Side-chain requirements for a minibinder against an enoyl-CoA hydratase

A protein surface made mostly of hydrocarbon offers a binder few charges or polar side chains with which to fix its position. The site considered here, on an enoyl-CoA hydratase from Ornithinimicrobiaceae, poses this problem: it is a helical stretch and an adjoining loop, rich in proline and in aliphatic and aromatic residues. Every structure and binding effect described below is a computational prediction, not a measurement.

Target sequence: MLRGMPTHQRSGHVAVDRGPDGVAHVRLSRPDKLNALTLAMLDDLVGAARSLGRDEGVRAVVLTGEGPAFCAGLDLHAALTDPVGIGTRFLPRPWRGTNIFQEACWAWRRLPVPVVAAVHGHCLGAGIQLALGADLRTSTPDASWSVREVRWGLVPDMTGIRSLAELVGVDVAKELTLSGRLVPGGEAHEMGLVTRTGTDPVAEARTLLEPMLGHDRTALARAKRLFTTSWHSSPRATFARERRAQLGLLARLAGDRSGLPGGTRPTTSGEGAGRGAAGHTP

Starting binder, 92 residues: GGKKIFTPKEWFIFVLMAQATSKAGEKIAQGKISKKDEKEFWRSQKKFLKDVKKAKTAKGQAKAARKFLKKTLKILRKNGIDTSAIEKELNN

Computed backbone of the complex, before any changes:
């Protein structure tokens, strides 16, 4: 199977490229509209996240935007002409507790692999909420970040309130959300919104990912899941989840027999070693 | 389906449906709706999604939305939740 061949999702505006190293790139591809999200693009983001989460050959995901911006927000003009499209997507799913707008951003938190949003140009409204759904963010120093919704008389309802407060604290999160002000990528880094800055945010994303790609896939997935499921849980619930995750990993090490004495990570069996449907990455 | 043109009143039914279902979702999360009525709500949502997909006209789709809206309001009232603002707008 040829990995690394890009595929476009149904809208034609979300491209997925699975690299031979297990890093998948999800590219917003509506550059003439600064990658403003249509309803169909939200569906495609949810679908792409689901597909990548099931692909054992995928080790990490980088979210990017084609052209002059990462994402300038939701295409409100297009959305407001389609009340059925909005109405059906606004309804929450009982098995997830999110609607499609929320899941387009939150689905990246559910993935069993690290996700980095690599941001340049503009990251506004739904764009910043999507980027907040990633585990980590890289940015050009001059990129514009903003919780833009209040300037349109709206609120950030695509998971951004929770995600932003987790990163920068409630005080800064309120100031950004209530002002709608633009924040350059350098300032975003200083406040904790952005993990690394650089002139090539995709290259910075690869720098962040490099040490993670060398670690056991299952251990990373479980560690990430602990953050996703436990951050706002009670201490009791959090500690119980930690114990269950660790017991599962210890059982794997005990079954492998090679890892228990000396504390070294066992060699991955042929079952999971860099395996997706295709060849291994080094 | 293709593009359908909704009258302002038809469009407004979807706004009211979104308001009522959002309130229902909130009250379900707070434990203020019985498990029996919560199950009825999710079943009604599933029916709405099926009906709106089948409908061939904007009028038919708005009718499906109105039906789900009215069922949602009934569930909210049954659980002691104030629906008067939404019902006033529906009858406007």
């Amino acid at each position: 199977m040829l990995r690394g061949m890009p595929t476009h999702q149904r809208s034609g505006h979300v491209a997925v490229d699975r690299g031979p190293d297990g890093v998948a790139h999800v590219r917003l591809s509506r550059p003439d509209k600064l990658n403003a999200l249509t309803l169909a693009m939200l569906d495609d983001l949810v679908g792409a996240a689901r597909s990548l989460g099931r692909d054992e050959g995928v080790r990490a995901v980088v979210l990017t935007g084609e052209g002059p911006a990462f994402c300038a927000g939701l295409d409100l003009h297009a959305a407001l002409t389609d009340p059925v499209g909005i109405g059906t997507r606004f309804l929450p799913r009982p098995w997830r507790g999110t609607n499609i707008f929320q899941e387009a951003c939150w689905a990246w938190r559910r993935l069993p692999v690290p996700v980095v949003a690599a941001v340049h140009g503009h990251c506004l409204g739904a764009g910043i909420q999507l980027a907040l759904g990633a585990d980590l963010r890289t940015s050009t120093p001059d990129a514009s970040w903003s919780v833009r919704e209040v300037r349109w008389g709206l609120v950030p309802d695509m998971t951004g309130i929770r995600s932003l407060a987790e990163l920068v604290g409630v005080d800064v999160a309120k100031e950004l959300t209530l002002s709608g002000r633009l924040v350059p990528g350098g300032e975003a880094h200083e406040m904790g919104l952005v993990t690394r800055t650089g002139t090539d945010p995709v290259a910075e994303a690869r720098t962040l990912l490099e040490p993670m790609l060398g670690h056991d896939r299952t251990a990373l997935a479980r560690a990430k899941r602990l953050f996703t499921t436990s951050w706002h849980s009670s201490p009791r619930a959090t500690f119980a989840r930690e114990r269950r995750a660790q017991l599962g990993l210890l059982a794997r090490l005990a079954g492998d027999r090679s890892g228990l004495p000396g504390g070294t990570r066992p060699t991955t069996s042929g079952e999971g070693a860099g395996r997706g449907a295709a060849g291994h990455t080094p | 389906g293709g593009k359908k043109i909704f009258t302002p009143k038809e469009w407004f039914i979807f706004v009211l449906m979104a308001q009522a279902t959002s309130k229902a979702g909130e009250k379900i999360a707070q434990g203020k709706i019985s498990k029996k009525d919560e199950k009825e709500f999710w079943r009604s949502q599933k029916k709405f999604l099926k009906d709106v997909k089948k409908a061939k006209t904007a009028k038919g789709q708005a009718k499906a939305a109105r039906k789900f809206l009215k069922k949602t309001l009934k569930i909210l009232r049954k659980n002691g939740i104030d629906t008067s603002a939404i019902e006033k707008e529906l009858n406007n």

In the starting model, binder Phe6, in a loop, and Trp11, Phe14, Met17, Ala18 and Thr21, on helix 1, follow the target from Leu80 to Leu91. Binder helix 2 contributes Trp42, Gln45, Phe48, Leu49 and Val52, and helix 3 adds Gln61 and Phe68. Each design is made from the running best, initially this binder, and compared with it.

Design 1. Phe14Ile with Ala18Arg sends predicted binding sharply down. Beforehand, these helix 1 residues rest on the target, Phe14 on Pro83 and Val84 and Ala18 on Phe90; afterwards, the binder cannot be placed reliably. Losing a broad aromatic face or bringing a charge against nonpolar surface could each be responsible. Neither edit is kept.

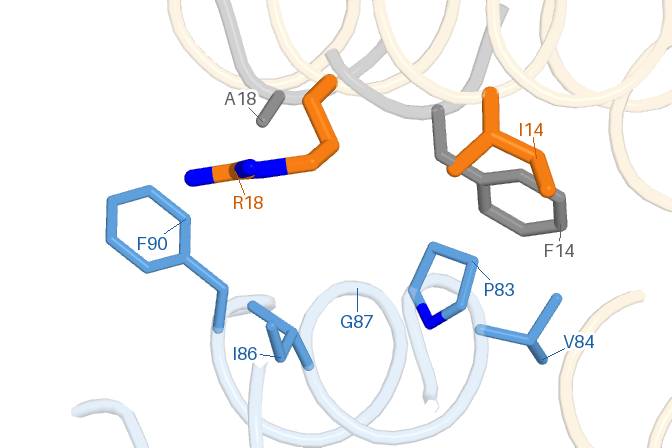
Phe14Ile and Ala18Arg near target Pro83, Val84 and Phe90, with old side chains in gray, new ones in orange and target residues in blue. These views use one predicted model apiece and draw its polar contacts as dashes; only those that persist from model to model count as bonds in the text.

Design 2. The modelled interaction between the target and the Ser22Ile, Val52Asp variant suffers greatly. Binder Ser22 only grazes target Phe90, whereas Val52 lies against target Val84, and the variant has no dependable binding geometry. A likely cause is the cost of stripping water from aspartate beside a valine, although the edits are not separated. The starting binder remains the running best.

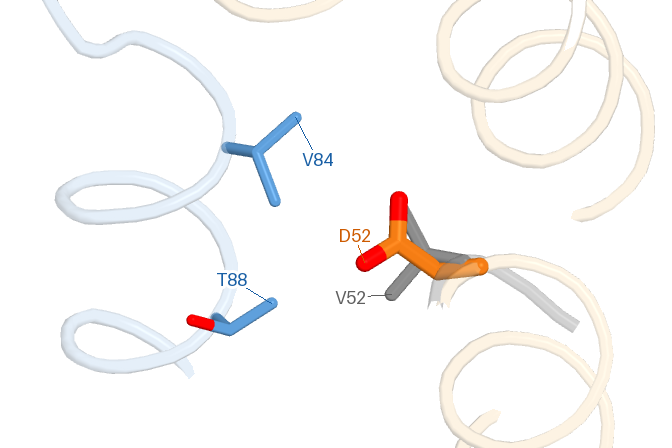
Val52Asp, overlaid on the earlier pose, with target Val84 and Thr88.

Design 3. When Ser22Glu and Lys23Leu are introduced, the predicted complex is tighter. The contacts do not explain why: Glu22 skims target Phe90 as serine does, and position 23 makes no lasting contact in either form. Indeed, binder Ala18 loses target Phe90, while Trp42 and Gln45 lose, respectively, their packing and hydrogen bond with target Pro92. Both edits are carried forward.

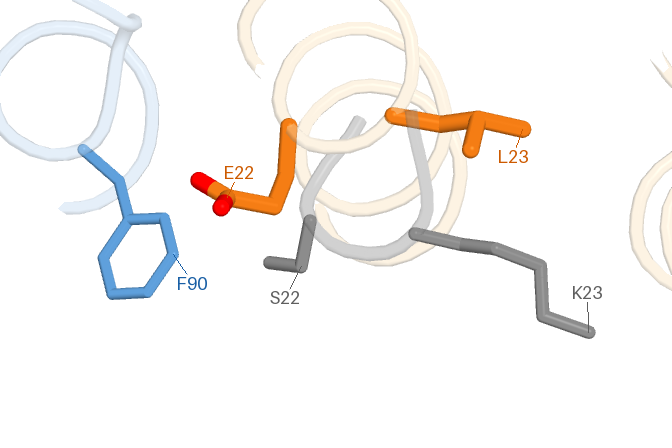
Ser22Glu and Lys23Leu with target Phe90.

Design 4. Met17Arg and Leu49Gln, within the binding region, strongly disfavor predicted binding. In the running best, Met17 covers target Gly87 and Leu49 meets target Thr88 and Leu91, but the variant yields no trustworthy complex. Both edits put polar groups where nonpolar side chains had packed, which plausibly weakens the middle of the interface. They are discarded.

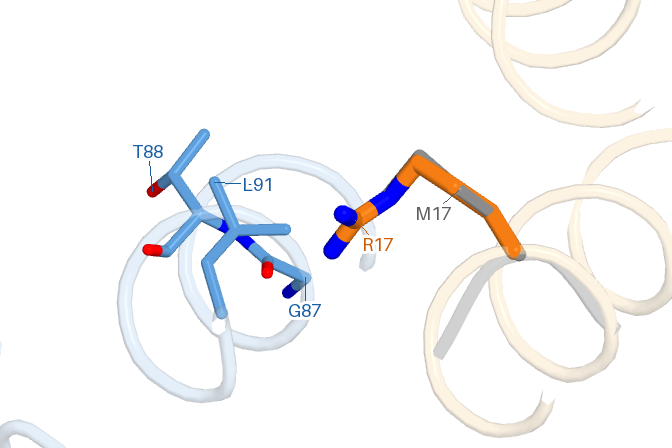
Met17Arg, overlaid on the earlier pose, with target Gly87, Thr88 and Leu91.

Design 5. What Ala18Leu and Glu22Lys do to this binder is lower its expected affinity steeply. Ala18 has no persistent contact at this stage and Glu22 hardly reaches target Phe90, yet the variant finds no well-defined position. So little direct contact is at stake that it cannot account for the result. The running best stands.

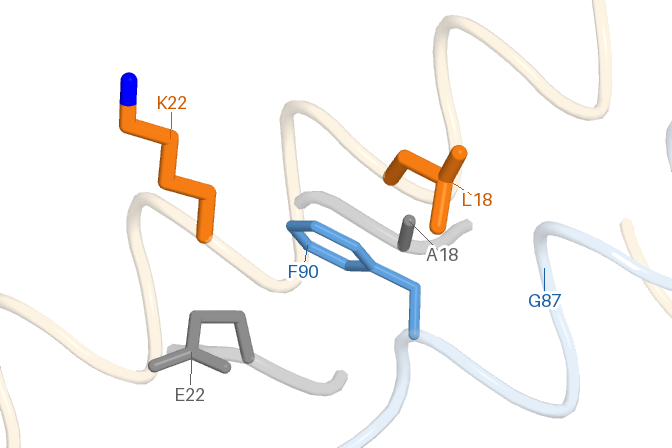
Ala18Leu and Glu22Lys with target Gly87 and Phe90.

Design 6. The pair Phe14Tyr and Gly25Glu is computed to be strongly affinity-reducing. No reliable arrangement replaces the one in which Phe14 packs against target Pro83 and Val84 and Gly25 brushes target Pro92. The added hydroxyl may lack a partner on this nonpolar patch, and glutamate may crowd the target loop. Both edits are dropped.

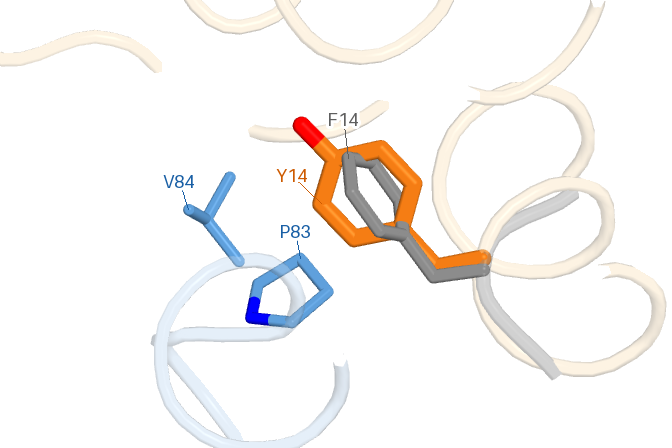
Phe14Tyr, overlaid on the earlier pose, with target Pro83 and Val84.

Design 7. With Ala18Met and Ala64Val, predicted binding goes up. Where alanine makes no stable contact, Met18 reaches target Ile86, Gly87 and Phe90, and binder Gln45 regains its hydrogen bond to the backbone of target Pro92. A flexible, nonpolar chain plausibly suits the hollow that glycine leaves on the target helix. Position 64, on helix 3, stays off the interface, though an indirect contribution cannot be excluded. Both edits enter the running best.

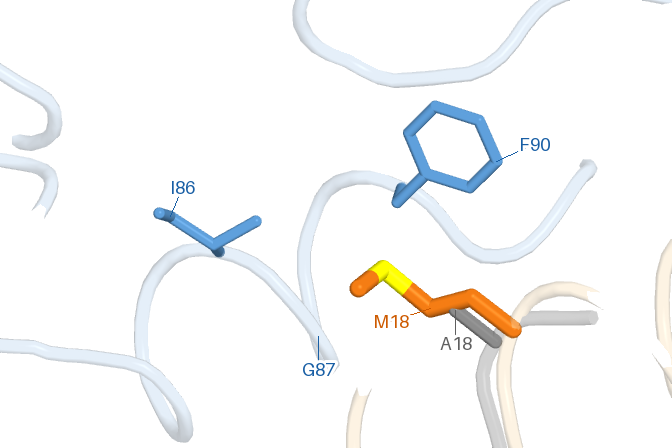
Ala18Met with target Ile86, Gly87 and Phe90.

Design 8. The predicted interaction between the target and the Trp11Phe, Met17Leu variant is essentially unaffected. Phe11 retains target Leu80 and Pro83, but gives up tryptophan's contact with Ile86 and its hydrogen bond to the Leu80 backbone. Leu17 loses methionine's contact with target Gly87, while binder Phe41 newly meets target Pro92. The losses and gains may cancel, and the edits are not adopted here.

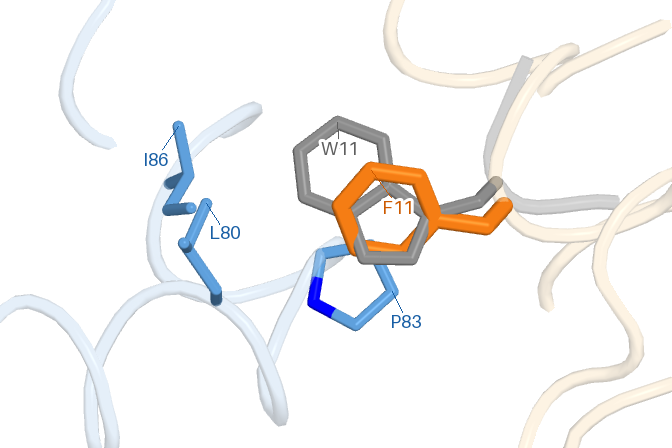
Trp11Phe with target Leu80, Pro83 and Ile86.

Design 9. When Gln45Ser and Leu49Arg are introduced on helix 2, the modelled complex is weaker. Ser45 still touches target Leu91 but lacks glutamine's hydrogen bond to the Pro92 backbone. Arg49 keeps target Thr88 and exchanges Leu91 for Arg93, bringing positive charges close together. Repulsion, poorer nonpolar packing and the missing bond may all contribute. The running best is unchanged.

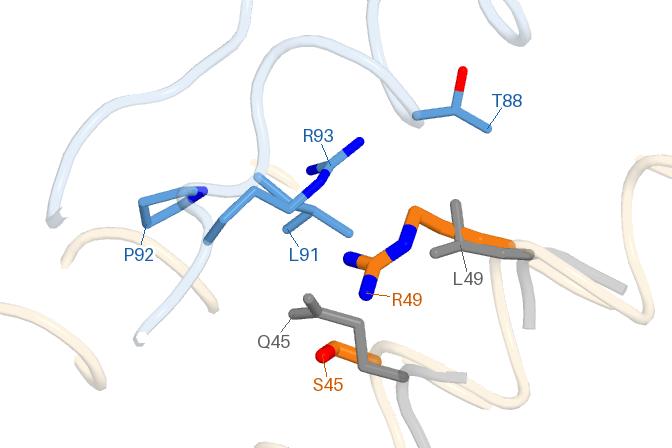
Leu49Arg and Gln45Ser with target Thr88, Leu91, Pro92 and Arg93.

Design 10. Trp11Arg on helix 1, together with Lys88Tyr on helix 4, disfavors predicted binding. Arg11 makes only glancing contact with target Leu80 and Pro83, replacing neither tryptophan's packing nor its hydrogen bond, and binder Leu49 slips off target Leu91. Binder position 88 has no steady partner on the target before or after, so the loss of the ring at position 11 is the likelier cause. Neither edit is retained.

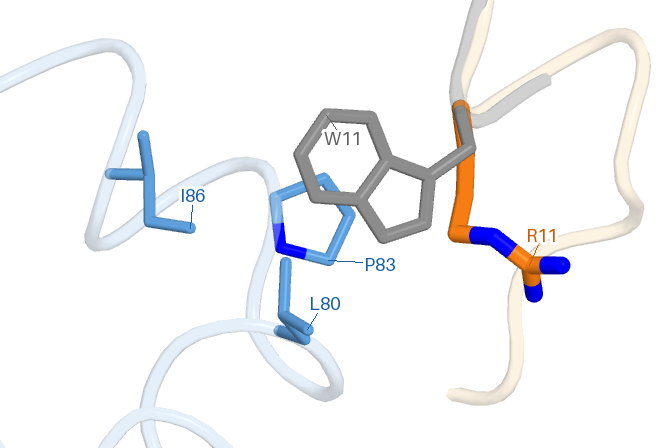
Trp11Arg with target Leu80, Pro83 and Ile86.

Design 11. The effect of Trp11Phe and Trp42Phe on this binder is to raise its predicted affinity. Phe11 again holds target Leu80 and Pro83 without the hydrogen bond, and binder Phe41 again gains target Pro92. Phe42 touches both Pro94 and Trp95 of the target, where tryptophan meets only Pro94. Since design 8 shares Trp11Phe without improving, the gain may come from the smaller ring fitting the loop, from retaining Met17, or from both. This design becomes the running best.

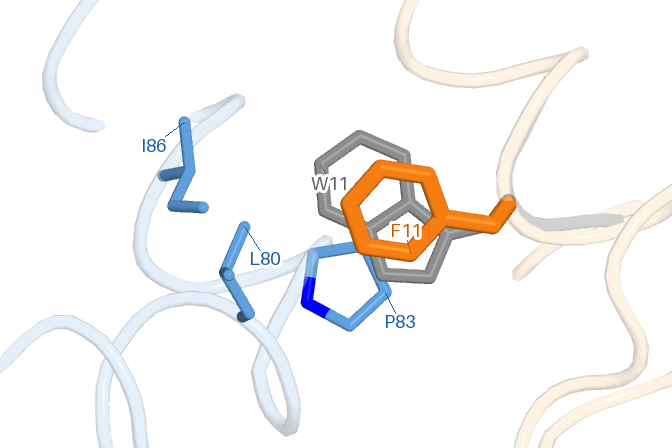
Trp11Phe with target Leu80, Pro83 and Ile86.

Design 12. Gly25Phe with Phe41Met is predicted to be severely affinity-reducing. Phe25 now lies on target Pro92 and Pro94, but Met41 loses Pro92. Although binder Met17 gains target Leu91, binder Phe11, Phe42 and Leu49 part from target Leu80, Trp95 and Leu91, respectively. Such scattered losses suggest that bulk at position 25 shifts the whole binder, making local contacts at the expense of distant ones. The edits are set aside.

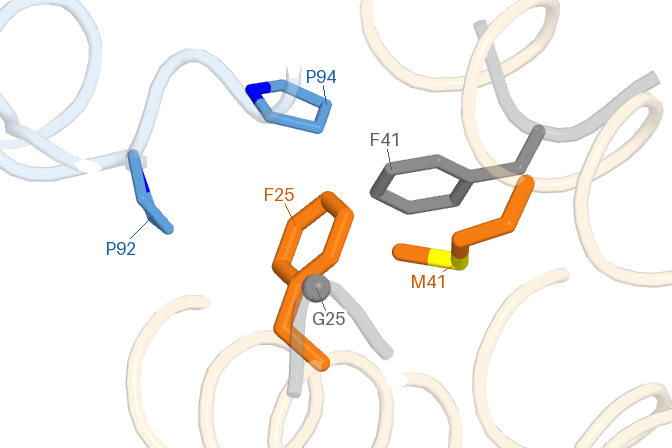
Gly25Phe and Phe41Met with target Pro92 and Pro94.

Design 13. With Phe48Tyr and Gln61Leu, computed binding goes far down. In the running best, Phe48 sits against target Thr88 and Leu91 and Gln61 against target Val84; the variant has no convincing placement. Leucine might seem a natural neighbor for valine, and the contacts leave open which edit does the damage. Neither is carried forward.

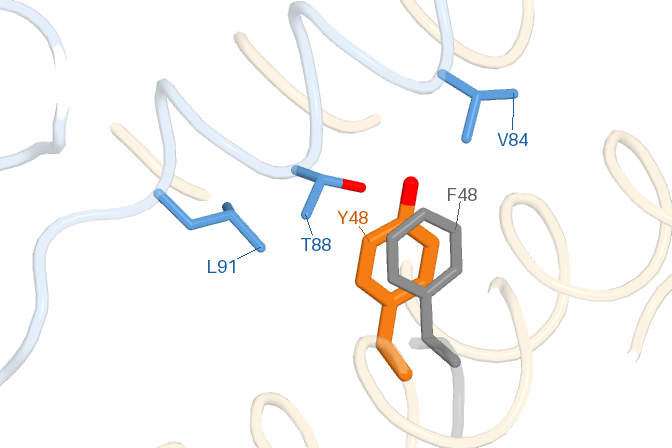
Phe48Tyr with target Val84, Thr88 and Leu91.

Design 14. The predicted interaction between the target and the Glu22Ser, Gln30Glu variant suffers. Position 22 still just brushes target Phe90, and position 30, further along helix 1, stays off the interface. Elsewhere, binder Phe68 gains target Leu91, but Phe41 and Phe42 release target Pro92 and Trp95, respectively. The effect appears indirect, perhaps a change in how the binder sits against the loop. The running best holds.

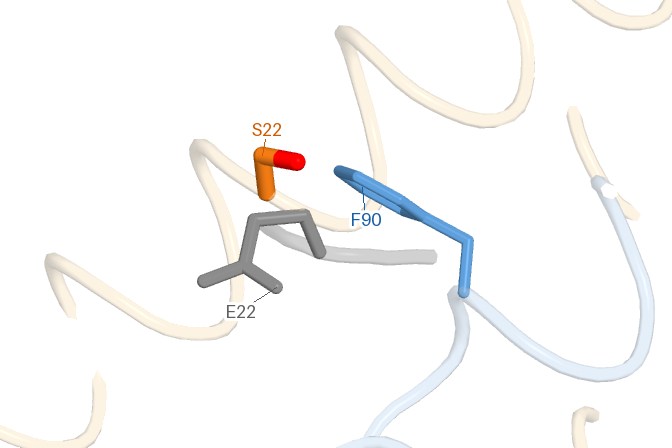
Glu22Ser with target Phe90.

Design 15. When Glu22Gln and Phe48Tyr are introduced, the complex is scarcely different in predicted strength. Gln22 grazes target Phe90 as glutamate does, while Tyr48 loses phenylalanine's packing on target Thr88 and Leu91. A negative charge at position 22 thus seems dispensable. Tyrosine is also tolerated here, which directs suspicion in design 13 toward Gln61Leu or that particular combination. The edits are not kept.

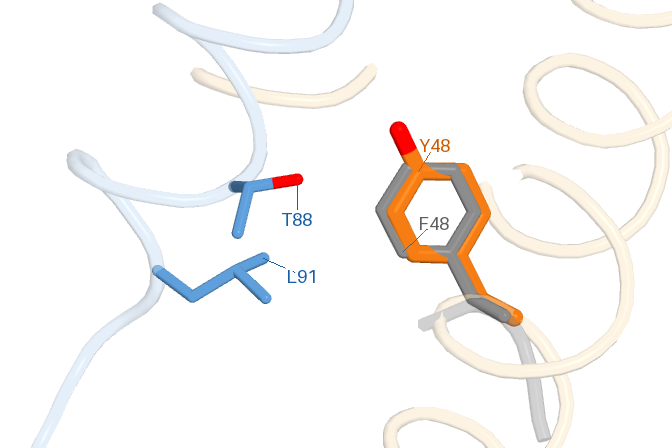
Phe48Tyr with target Thr88 and Leu91.

Design 16. Lys3Arg in the N-terminal loop and Met17Phe on helix 1 strongly disfavor modelled binding. Arg3 turns a marginal contact with target Thr81 into packing and a hydrogen bond. Phe17, however, lies on target Leu91 instead of Gly87, and binder Phe11, Phe14 and Met18 lose target Leu80, Pro83 and Ile86, respectively. The rigid ring may lever helix 1 out of position, costing more than the new bond supplies. Both edits are discarded.

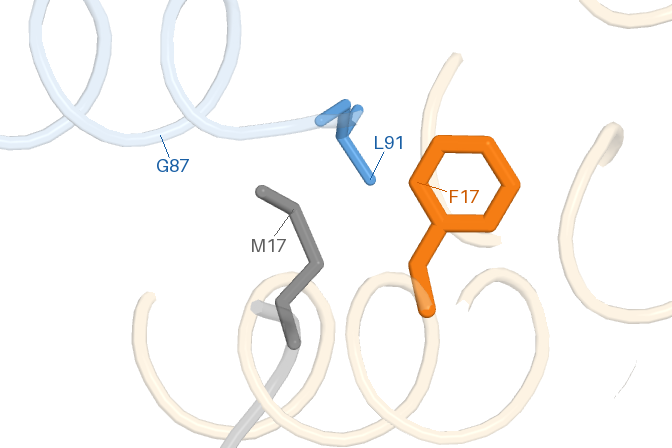
Met17Phe with target Gly87 and Leu91.

Design 17. What Glu22Asp and Gly25Asp do is lower the expected affinity greatly. Asp22 loses the faint contact with target Phe90 and Asp25 presses on target Pro92, while binder Phe41, Phe42 and Leu49 lose target Pro92, Trp95 and Leu91, respectively. The resemblance to design 12 suggests crowding at position 25, although aspartate's low helix propensity may also matter. The running best is retained.

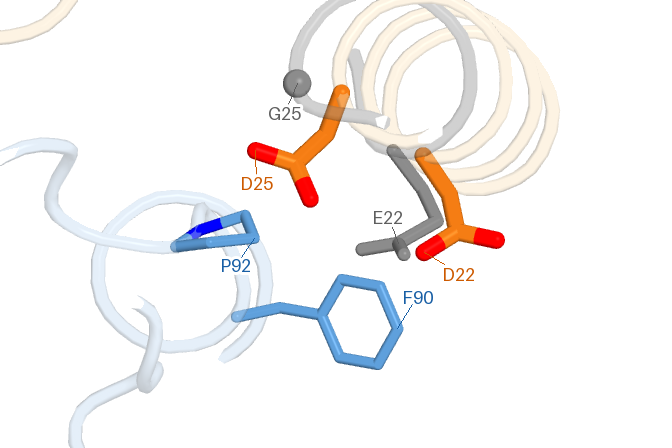
Gly25Asp and Glu22Asp with target Phe90 and Pro92.

The best overall is design 11, which carries Trp11Phe, Ala18Met, Ser22Glu, Lys23Leu, Trp42Phe and Ala64Val. It is predicted to bind far better than the starting binder, and its interface is modelled with confidence.

Final sequence: GGKKIFTPKEFFIFVLMMQATELAGEKIAQGKISKKDEKEFFRSQKKFLKDVKKAKTAKGQAKVARKFLKKTLKILRKNGIDTSAIEKELNN

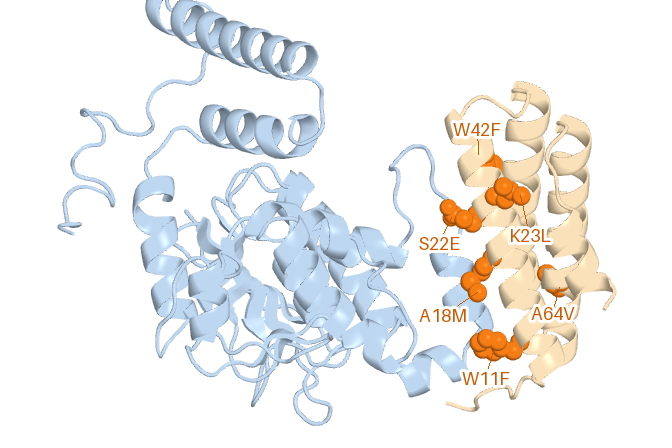
The whole final complex, with the target in pale blue, the binder in pale orange and side chains that differ from the start as orange spheres.

The predictions favor a largely nonpolar binding face with aromatic rings at both ends. At one end, binder Phe6, Phe11 and Phe14 cover target Leu80, Pro83 and Val84, with Val52 and Gln61 also meeting Val84. At the other, binder Phe41 and Phe42 engage target Pro92, Pro94 and Trp95. Between them, flexible methionines at binder positions 17 and 18 suit the surface around target Gly87, while binder Thr21, Gln45, Phe48 and Leu49 gather around target Leu91. Fit appears to matter more than any individual hydrogen bond.

Because the edits come in pairs, what to avoid is inferred rather than isolated. The predictions disfavor charge at binder positions 11, 17, 18, 49 and 52, a ring at 17, and the replacements tried for Phe14 and Gln61. They also favor leaving glycine at binder position 25, opposite target Pro92, since every design with a side chain there, aromatic or acidic, is predicted to bind far more weakly.